Side-chain substitutions in an antibody against an acyl carrier protein

An isoleucine on a helix, with two glutamates close by, marked the site where this antibody Fv met its target, an acyl carrier protein from Burkholderiales. All structures and binding effects here were computed rather than measured, and may be mistaken.

Target sequence: MSNKERYDQVFEKCFSVQPGVLDEKFVYNCIPAWDSVGHMGLIAALEEEFDIMMDTEDIIEFGSYTVGIEKLKKYGVDISA

Starting design: VH: DVQLQESGPSLVKPSQTLSLTCSVTGDSITSDHWSWIRKFPGNRLEYMGFVTRSGIAFYNPSLKSRISITRDTSKNQYYLDLNSVTTEDTATYYCANYMGSYWGQGTLVTVSA VL: DIVLTQSPATLSVTPGNSVSLSCRASQSVGSELHWYQQKSHESPRLLIKYASERVSGIPSRFSGSGSGTDFTLSINSVETEDFGMYFCQQRGLPSITFGGGTKLEIK

Computed backbone of the complex, before any changes:
């Protein structure tokens, strides 16, 4: 699977969402499941999927699907390729 | 120098919404993350939540259905709204930056009929 | 939630003596453990961040140690201005928590 497919599957599984909703409008709190508890679940799932450990500042600034793509570059994960 | 000042009512009736303002001077609220903390009678501290420099809020799960932390960057203020209060919400409320380097002086809010 | 248990609840000390305050976490917080002082009618004051990093302007008689679940705040040669409440805090999301506090009082 591509990195984008892996990234999208993490979101879909964590939040039980359809593939088509993952865009620049998919942000923290846009659905009830993406609250602070759901956020830490998402971060843990991304860390496991890509074998990374995110810094606290990157965790708290991870505010949307598209911001997350930019954050992962710091950790050597290129989603857009 | 960064200074924080809480403002709002000192008395709120049960079932109402407690609304507080923190005014920040000496720095832009977009430069830091900003918190609400409260101290109950008996010296117990509770971290209520914070809003990030980009405006994303993180809340204590025990409060998540009742709490909202928002901000107005044009006024350099951030806010606490706590819904459906009871007498158990009587506390001194503090605003502070995320790391706890700067604190307001605190404001006592009493919830009483 | 990560529970922080502080002991003792009250610690009586004669000025000039040294004390240690304990904070125990219910699960590992790494080094994300911070110490605050709160005197009567004042706001909390950050003393130590990240378990052992003394904040600028805090007297050198304050020091912090520990990692994981067991943490200690040490005050070497307590001064009369040091009496008050001491709280530990951890910053694990989603629930940032404080310990219940230790009251440091004159013996």
């Amino acid at each position: 699977m591509s990195n984008k497919e892996r990234y999208d599957q993490v979101f879909e599984k964590c939040f039980s969402v359809q593939p088509g909703v993952l865009d620049e409008k998919f942000v923290y709190n846009c659905i009830p499941a993406w609250d602070s508890v759901g956020h830490m679940g998402l971060i843990a799932a991304l860390e496991e999927e890509f074998d990374i450990m995110m810094d606290t500042e990157d965790i708290i600034e991870f505010g949307s699907y598209t911001v997350g793509i930019e954050k992962l570059k710091k950790y050597g994960v290129d989603i857009s390729a | 120098d960064v200074q924080l000042q809480e403002s709002g009512p000192s008395l709120v009736k049960p079932s109402q919404t407690l609304s507080l303002t923190c005014s920040v001077t000496g720095d832009s609220i977009t430069s830091d993350h900003w918190s609400w903390i409260r101290k109950f009678p008996g010296n117990r501290l509770e971290y209520m939540g914070f809003v990030t420099r980009s405006g994303i809020a993180f809340y204590n799960p025990s409060l998540k259905s009742r709490i909202s932390i928002t901000r107005d960057t044009s006024k350099n203020q951030y806010y606490l709204d706590l819904n459906s209060v009871t007498t158990e919400d009587t506390a001194t409320y503090y605003c502070a930056n995320y790391m706890g380097s700067y604190w307001g002086q605190g404001t006592l809010v009493t919830v009483s009929a | 939630d990560i529970v922080l248990t502080q002991s003792p609840a009250t610690l009586s000390v004669t000025p000039g003596n040294s004390v240690s305050l304990s904070c125990r976490a219910s699960q590992s917080v790494g080094s994300e453990l911070h110490w605050y002082q709160q005197k009567s009618h004042e706001s909390p004051r950050l003393l130590i961040k990240y378990a052992s990093e003394r904040v600028s302007g805090i007297p050198s008689r304050f020091s912090g140690s520990g990692s994981g679940t067991d943490f200690t705040l040490s005050i070497n040669s307590v001064e009369t201005e040091d009496f008050g409440m001491y709280f530990c805090q951890q910053r694990g999301l989603p629930s940032i928590t404080f310990g219940g506090g230790t009251k440091l009082e004159i013996k």

Numbering is sequential along each chain; binder residues carry VH or VL, and unlabelled residues belong to the target. At the start, VH H33, VH F50, VH T52 and VH F58 surrounded that isoleucine, I60. VH H33 hydrogen-bonded to E57, VH S54 to E61, and VH R53 formed salt bridges with both. Each design was made from, and compared with, the best so far, called the working design.

The first design carried VH I56F in CDR-H2, where the isoleucine lay against the loop residues Y28 and G63. It was predicted to bind more avidly than the start and became the working design. The phenylalanine kept both partners, and VH H33 gained contact with E61. A flat ring probably covered the tyrosine and the exposed glycine backbone better than a branched chain had.

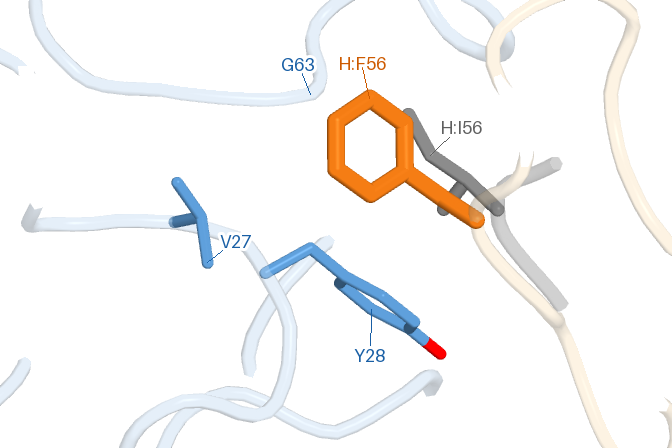
VH I56F near V27, Y28 and G63, with the old side chain gray, the new one orange and target residues blue. Each close-up shows one of several predicted models, with close polar atoms joined by dashes; the text goes by what most predictions agree on, which may be fewer bonds.

VL R91S replaced a CDR-L3 arginine that had no lasting contact with the target. The prediction classed it as affinity-neutral, and it was not kept. Serine made no lasting contact either, which probably explained why losing a charge mattered so little.

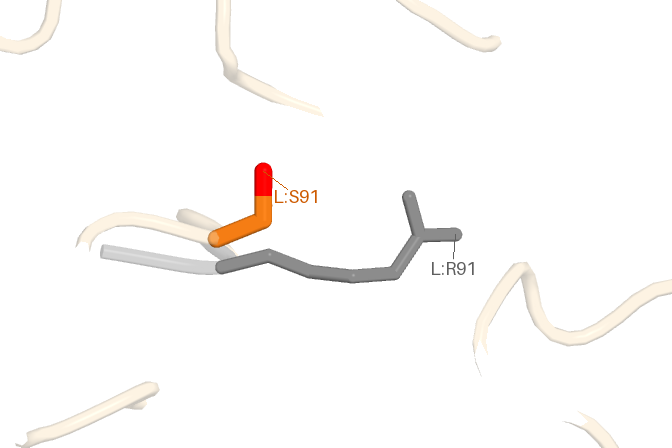
VL R91S, with no target residue near enough to be drawn.

VH S54R, VH F56G and VH F58W came together in CDR-H2. The serine had hydrogen-bonded to E61, VH F56 had covered Y28 and G63, and VH F58 had touched Y28, S36, H39 and I60. Predicted affinity fell far below that of the working design. No reliable binding arrangement emerged. Removing one ring while enlarging two neighbors may have spoiled the loop's fit.

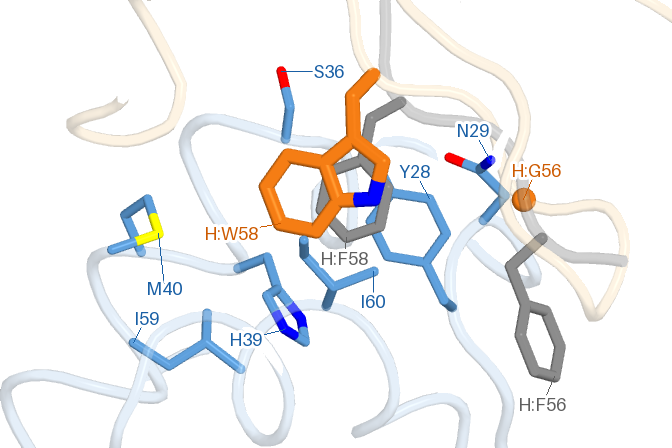
VH F58W and VH F56G with Y28, S36, H39, M40 and I60.

The next design combined VH T52S, VH M99R and VL L93F. The threonine had rested on I60, the CDR-H3 methionine had no consistent partner, and the leucine had met M40. These substitutions made the modelled binder stickier, and all three entered the working design. VL F93 reached H39, I59 and I60, while VH S52 only grazed I60 and E61, and VH R99 brushed E57. VL P94 lost contact with V37. Wider nonpolar coverage and a positive charge near a glutamate were both plausible benefits, but neither was tested alone.

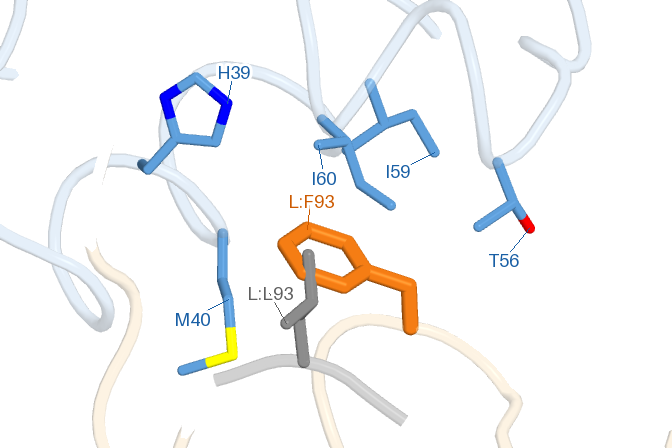
VL L93F among H39, M40, T56, I59 and I60.

VH S52D was tried with VL E32S and VL P94I. The serine had lightly touched I60 and E61, the CDR-L1 glutamate had skimmed T56, and the proline had leaned on M40. This binder was expected to bind far less avidly than the working design. Its placement on the target was uncertain. An aspartate near E61 might have been repelled, though this design could not separate the three effects.

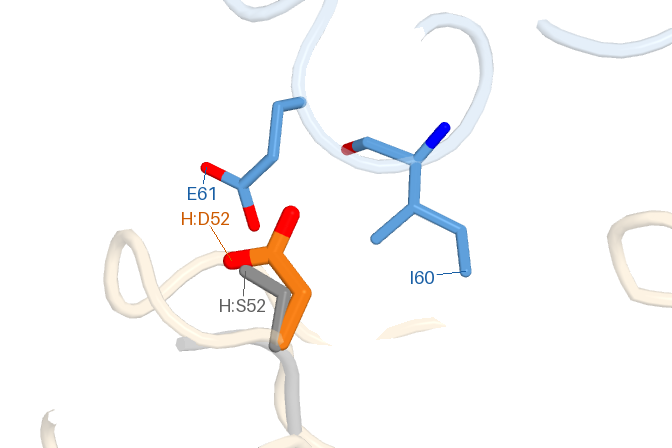
VH S52D near I60 and E61, with the variant laid onto the earlier design's pose.

Another design carried VH A57I, VL F93V and VL P94L. The alanine had formed a backbone hydrogen bond with Y28, the phenylalanine had spanned H39, I59 and I60, and the proline had touched M40. The combination was predicted to be affinity-reducing. VL L94 reached M40, T56 and I60, but VL V93 merely grazed T56. VH I57 made a backbone hydrogen bond with S36, while VH Y59 lost its own. The leucine's added reach apparently did not offset the lost ring and rearranged bonds.

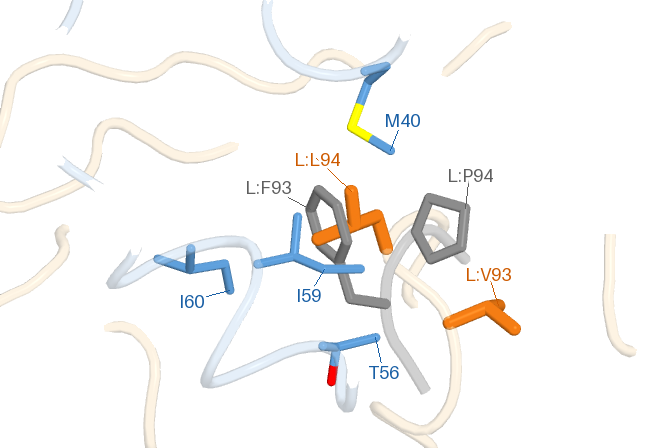
VL P94L and VL F93V with M40, T56, I59 and I60, the old binder laid onto the new pose.

VH R53K, VH A57K and VL E32S altered, respectively, a salt-bridge partner of E57, a backbone hydrogen-bond partner of Y28 and a faint contact with T56. Computed affinity was greatly diminished against the working design. The complex could not be modelled with confidence, so the cause remained open. Lysine retains arginine's charge but offers fewer hydrogen-bonding options, and is much longer than alanine.

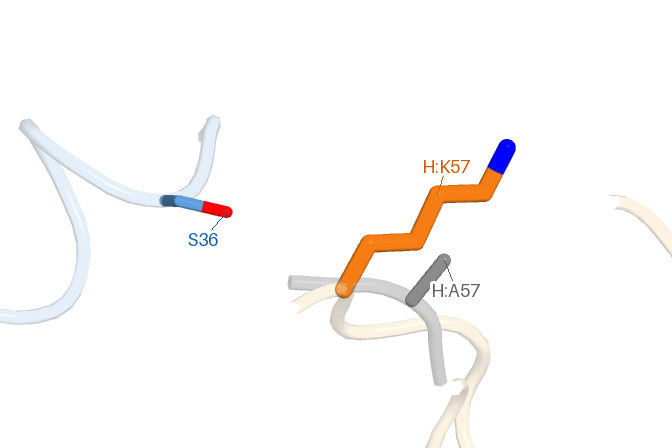
VH A57K beside S36.

VH F56S changed only the residue covering Y28 and G63. It left the modelled binder less sticky than the working design. Serine still touched Y28 but not G63, and VH F58 lost I60. With phenylalanine also outperforming isoleucine, this suggested that the position rewarded a broad aromatic surface.

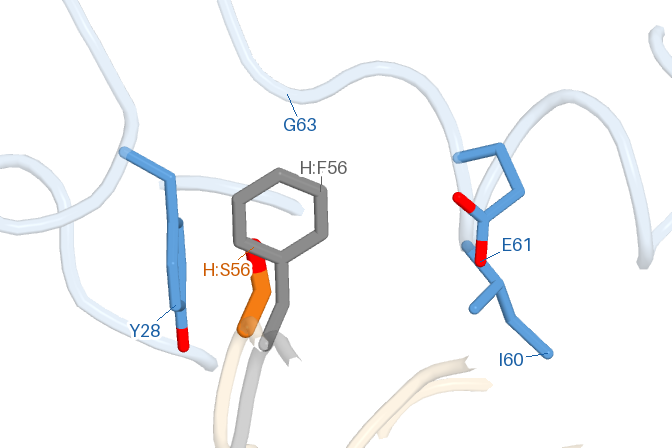
VH F56S with Y28, I60, E61 and G63.

VH Y98D replaced a CDR-H3 tyrosine that lay against T56 and I60. The binder was predicted to bind much less avidly than the working design. Aspartate held no lasting contact. It probably left I60 less covered, while bringing a negative charge toward an acidic helix.

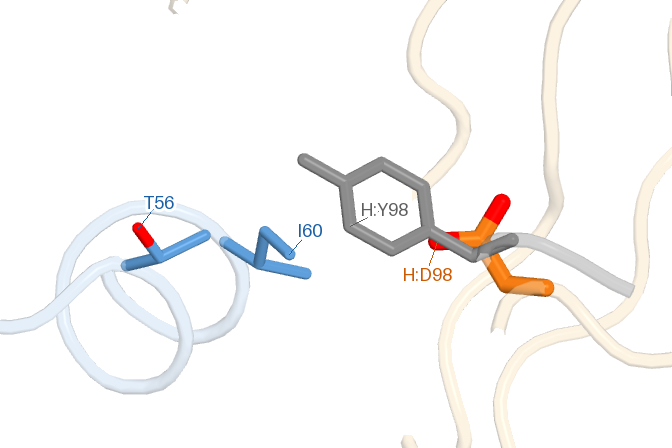
VH Y98D with T56 and I60.

VH S52D was then tried alone, at the serine that skimmed I60 and E61. The prediction classed it as strongly affinity-reducing. Again no dependable pose emerged. This substitution was thus enough to account for the earlier result with VL E32S and VL P94I. Threonine and serine had both been accommodated here, so repulsion from E61, or the cost of burying a charge beside I60, seemed likely.

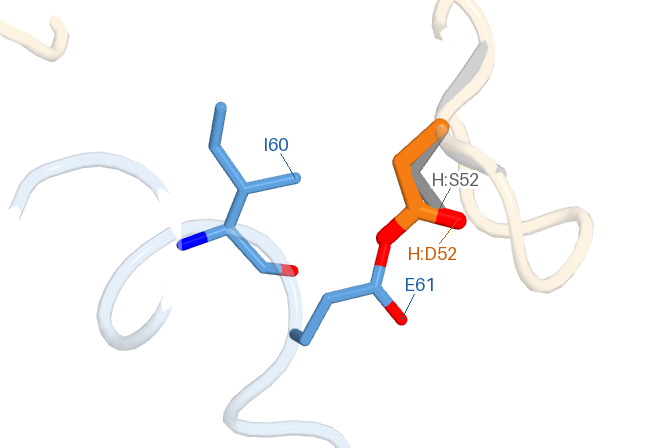
VH S52D beside I60 and E61, with the variant superimposed on the earlier design's pose.

VH H33S, VH R53K and VL F93K formed the next design. The CDR-H1 histidine had hydrogen-bonded to E57 and touched I60 and E61, the arginine had paired with E57, and the phenylalanine had covered H39, I59 and I60. Predicted affinity dropped far below the working design's. VH S33 only brushed I60 and E61, and VH F58 lost Y28. Yet VH K53 kept the salt bridge and, like VH S54, gained a backbone hydrogen bond with E61. VL K93 paired with E47, bonded to the M54 backbone and touched I59. The new polar links evidently did not compensate, perhaps because two rings had left I60.

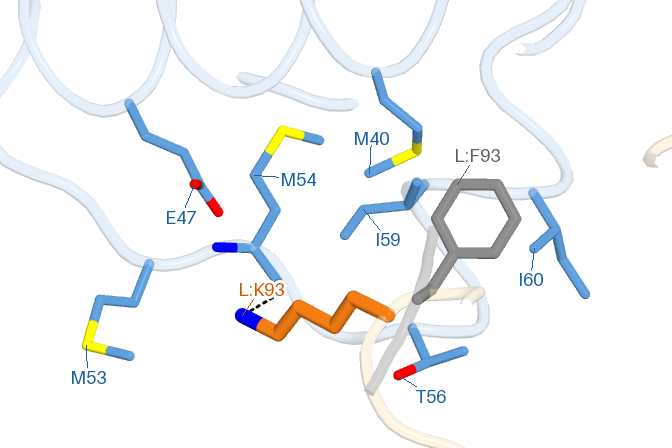
VL F93K with M40, E47, M54, I59 and I60.

VH Y98S put a small, neutral side chain in place of the tyrosine on T56 and I60. It made the modelled binder far less sticky than the working design. Serine had no persistent partner, and VL F93 exchanged H39 for T56. Since both serine and aspartate were costly, the missing tyrosine probably mattered more than the added charge.

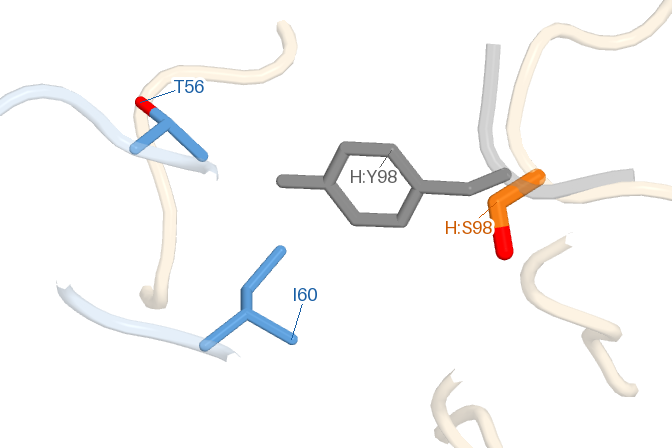
VH Y98S with T56 and I60.

VL P94I was tried alone, at the CDR-L3 proline touching M40. This binder was expected to bind far more avidly, and it became the working design. Isoleucine likewise touched M40, and VH K64 lost a salt bridge with D35, so the contacts did not explain the gain. A closer fit against the methionine, or a loop freed from proline's constraint, was possible. Its earlier companions had hidden the benefit, and the leucine and isoleucine variants showed how little a combined design says about one position.

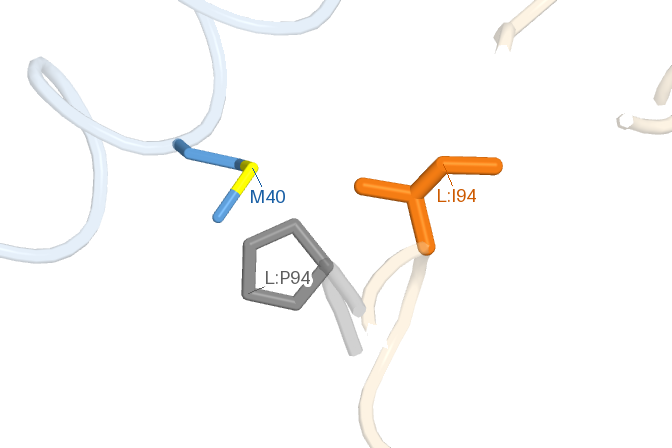
VL P94I beside M40.

VH F56Q, VH Y98M and VL F93D replaced three aromatics. VH F56 had covered Y28 and G63, VH Y98 had met T56 and I60, and VL F93 had spanned H39, M40, I59 and I60. The set was predicted to be strongly affinity-reducing. Glutamine retained only Y28, methionine only I60 and aspartate only M40. VH K64 regained its salt bridge with D35, which apparently could not make up for the shrunken contact surface.

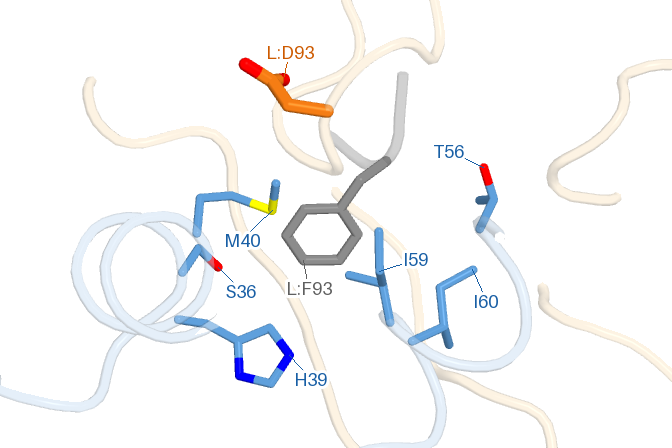
VL F93D with H39, M40, T56, I59 and I60.

VH F50M, VH F58L and VL I94R changed residues resting, respectively, on I60, on Y28 and H39, and on M40. Computed affinity was sharply diminished versus the working design. The binder shifted on the target. VH M50 and VH L58 touched I60, and VH F56 gained S36, H39 and M40. VL R94 met M40 and I59, paired with E47 and made a backbone hydrogen bond with T56. However, VH H33 and VH R53 lost their bonds to E57, and VH S54 its bond to E61, probably a poor exchange.

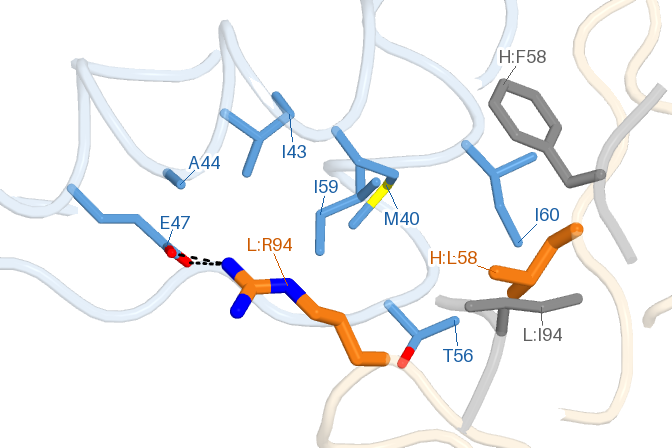
VL I94R and VH F58L with M40, E47, T56, I59 and I60, the old binder laid onto the new pose.

VH H33Y, VH F56I and VH Y98F were also combined. The histidine had bonded to E57 and touched I60, the phenylalanine had covered Y28 and G63, and the tyrosine had met T56 and I60. The modelled binder became much less sticky than the working design. Its pose moved: VH Y33 touched I60 and hydrogen-bonded to E61 instead of E57, VH I56 met Y28 and E61, and VH F98 had no stable contact. Even similar side chains seemed able to disturb the fit, though no single one could be blamed.

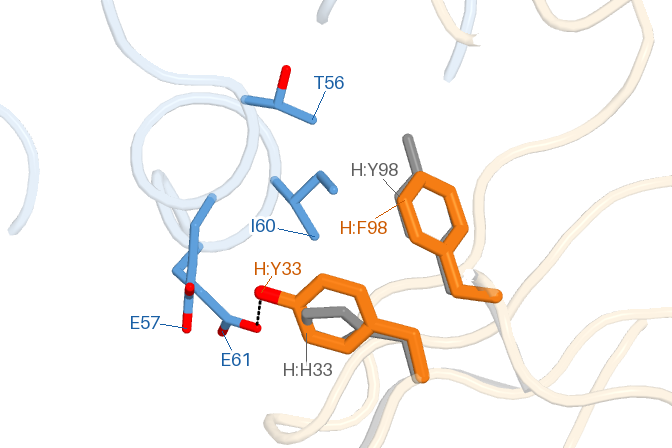
VH H33Y and VH Y98F with T56, E57, I60 and E61.

The best design overall carried VH T52S, VH I56F, VH M99R, VL L93F and VL P94I. It was predicted to bind far more strongly than the start, with a confidently modelled interface in which VH R99 formed a salt bridge with E57.

Final design: VH: DVQLQESGPSLVKPSQTLSLTCSVTGDSITSDHWSWIRKFPGNRLEYMGFVSRSGFAFYNPSLKSRISITRDTSKNQYYLDLNSVTTEDTATYYCANYRGSYWGQGTLVTVSA VL: DIVLTQSPATLSVTPGNSVSLSCRASQSVGSELHWYQQKSHESPRLLIKYASERVSGIPSRFSGSGSGTDFTLSINSVETEDFGMYFCQQRGFISITFGGGTKLEIK

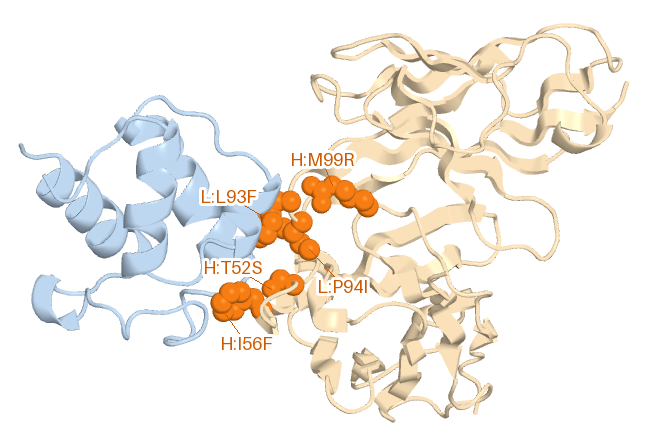
The whole final complex, with the target pale blue, the binder pale orange and side chains differing from the start as orange spheres.

The predictions favored rings around I60, supplied by VH H33, VH F50, VH Y98 and VL F93, with VH F58 against Y28 and H39. Single substitutions gave the clearest support for tyrosine at VH 98, phenylalanine at VH 56 over Y28 and G63, and isoleucine at VL 94 against M40. The favored design met the glutamates with hydrogen-bond donors and positive charges: VH H33, VH R53 and VH R99 at E57, and VH S54 at E61. The predictions argued against aspartate at VH 52, small polar residues at VH 56 or VH 98, and combinations that gave up aromatic coverage while gaining a salt bridge to E47 or D35.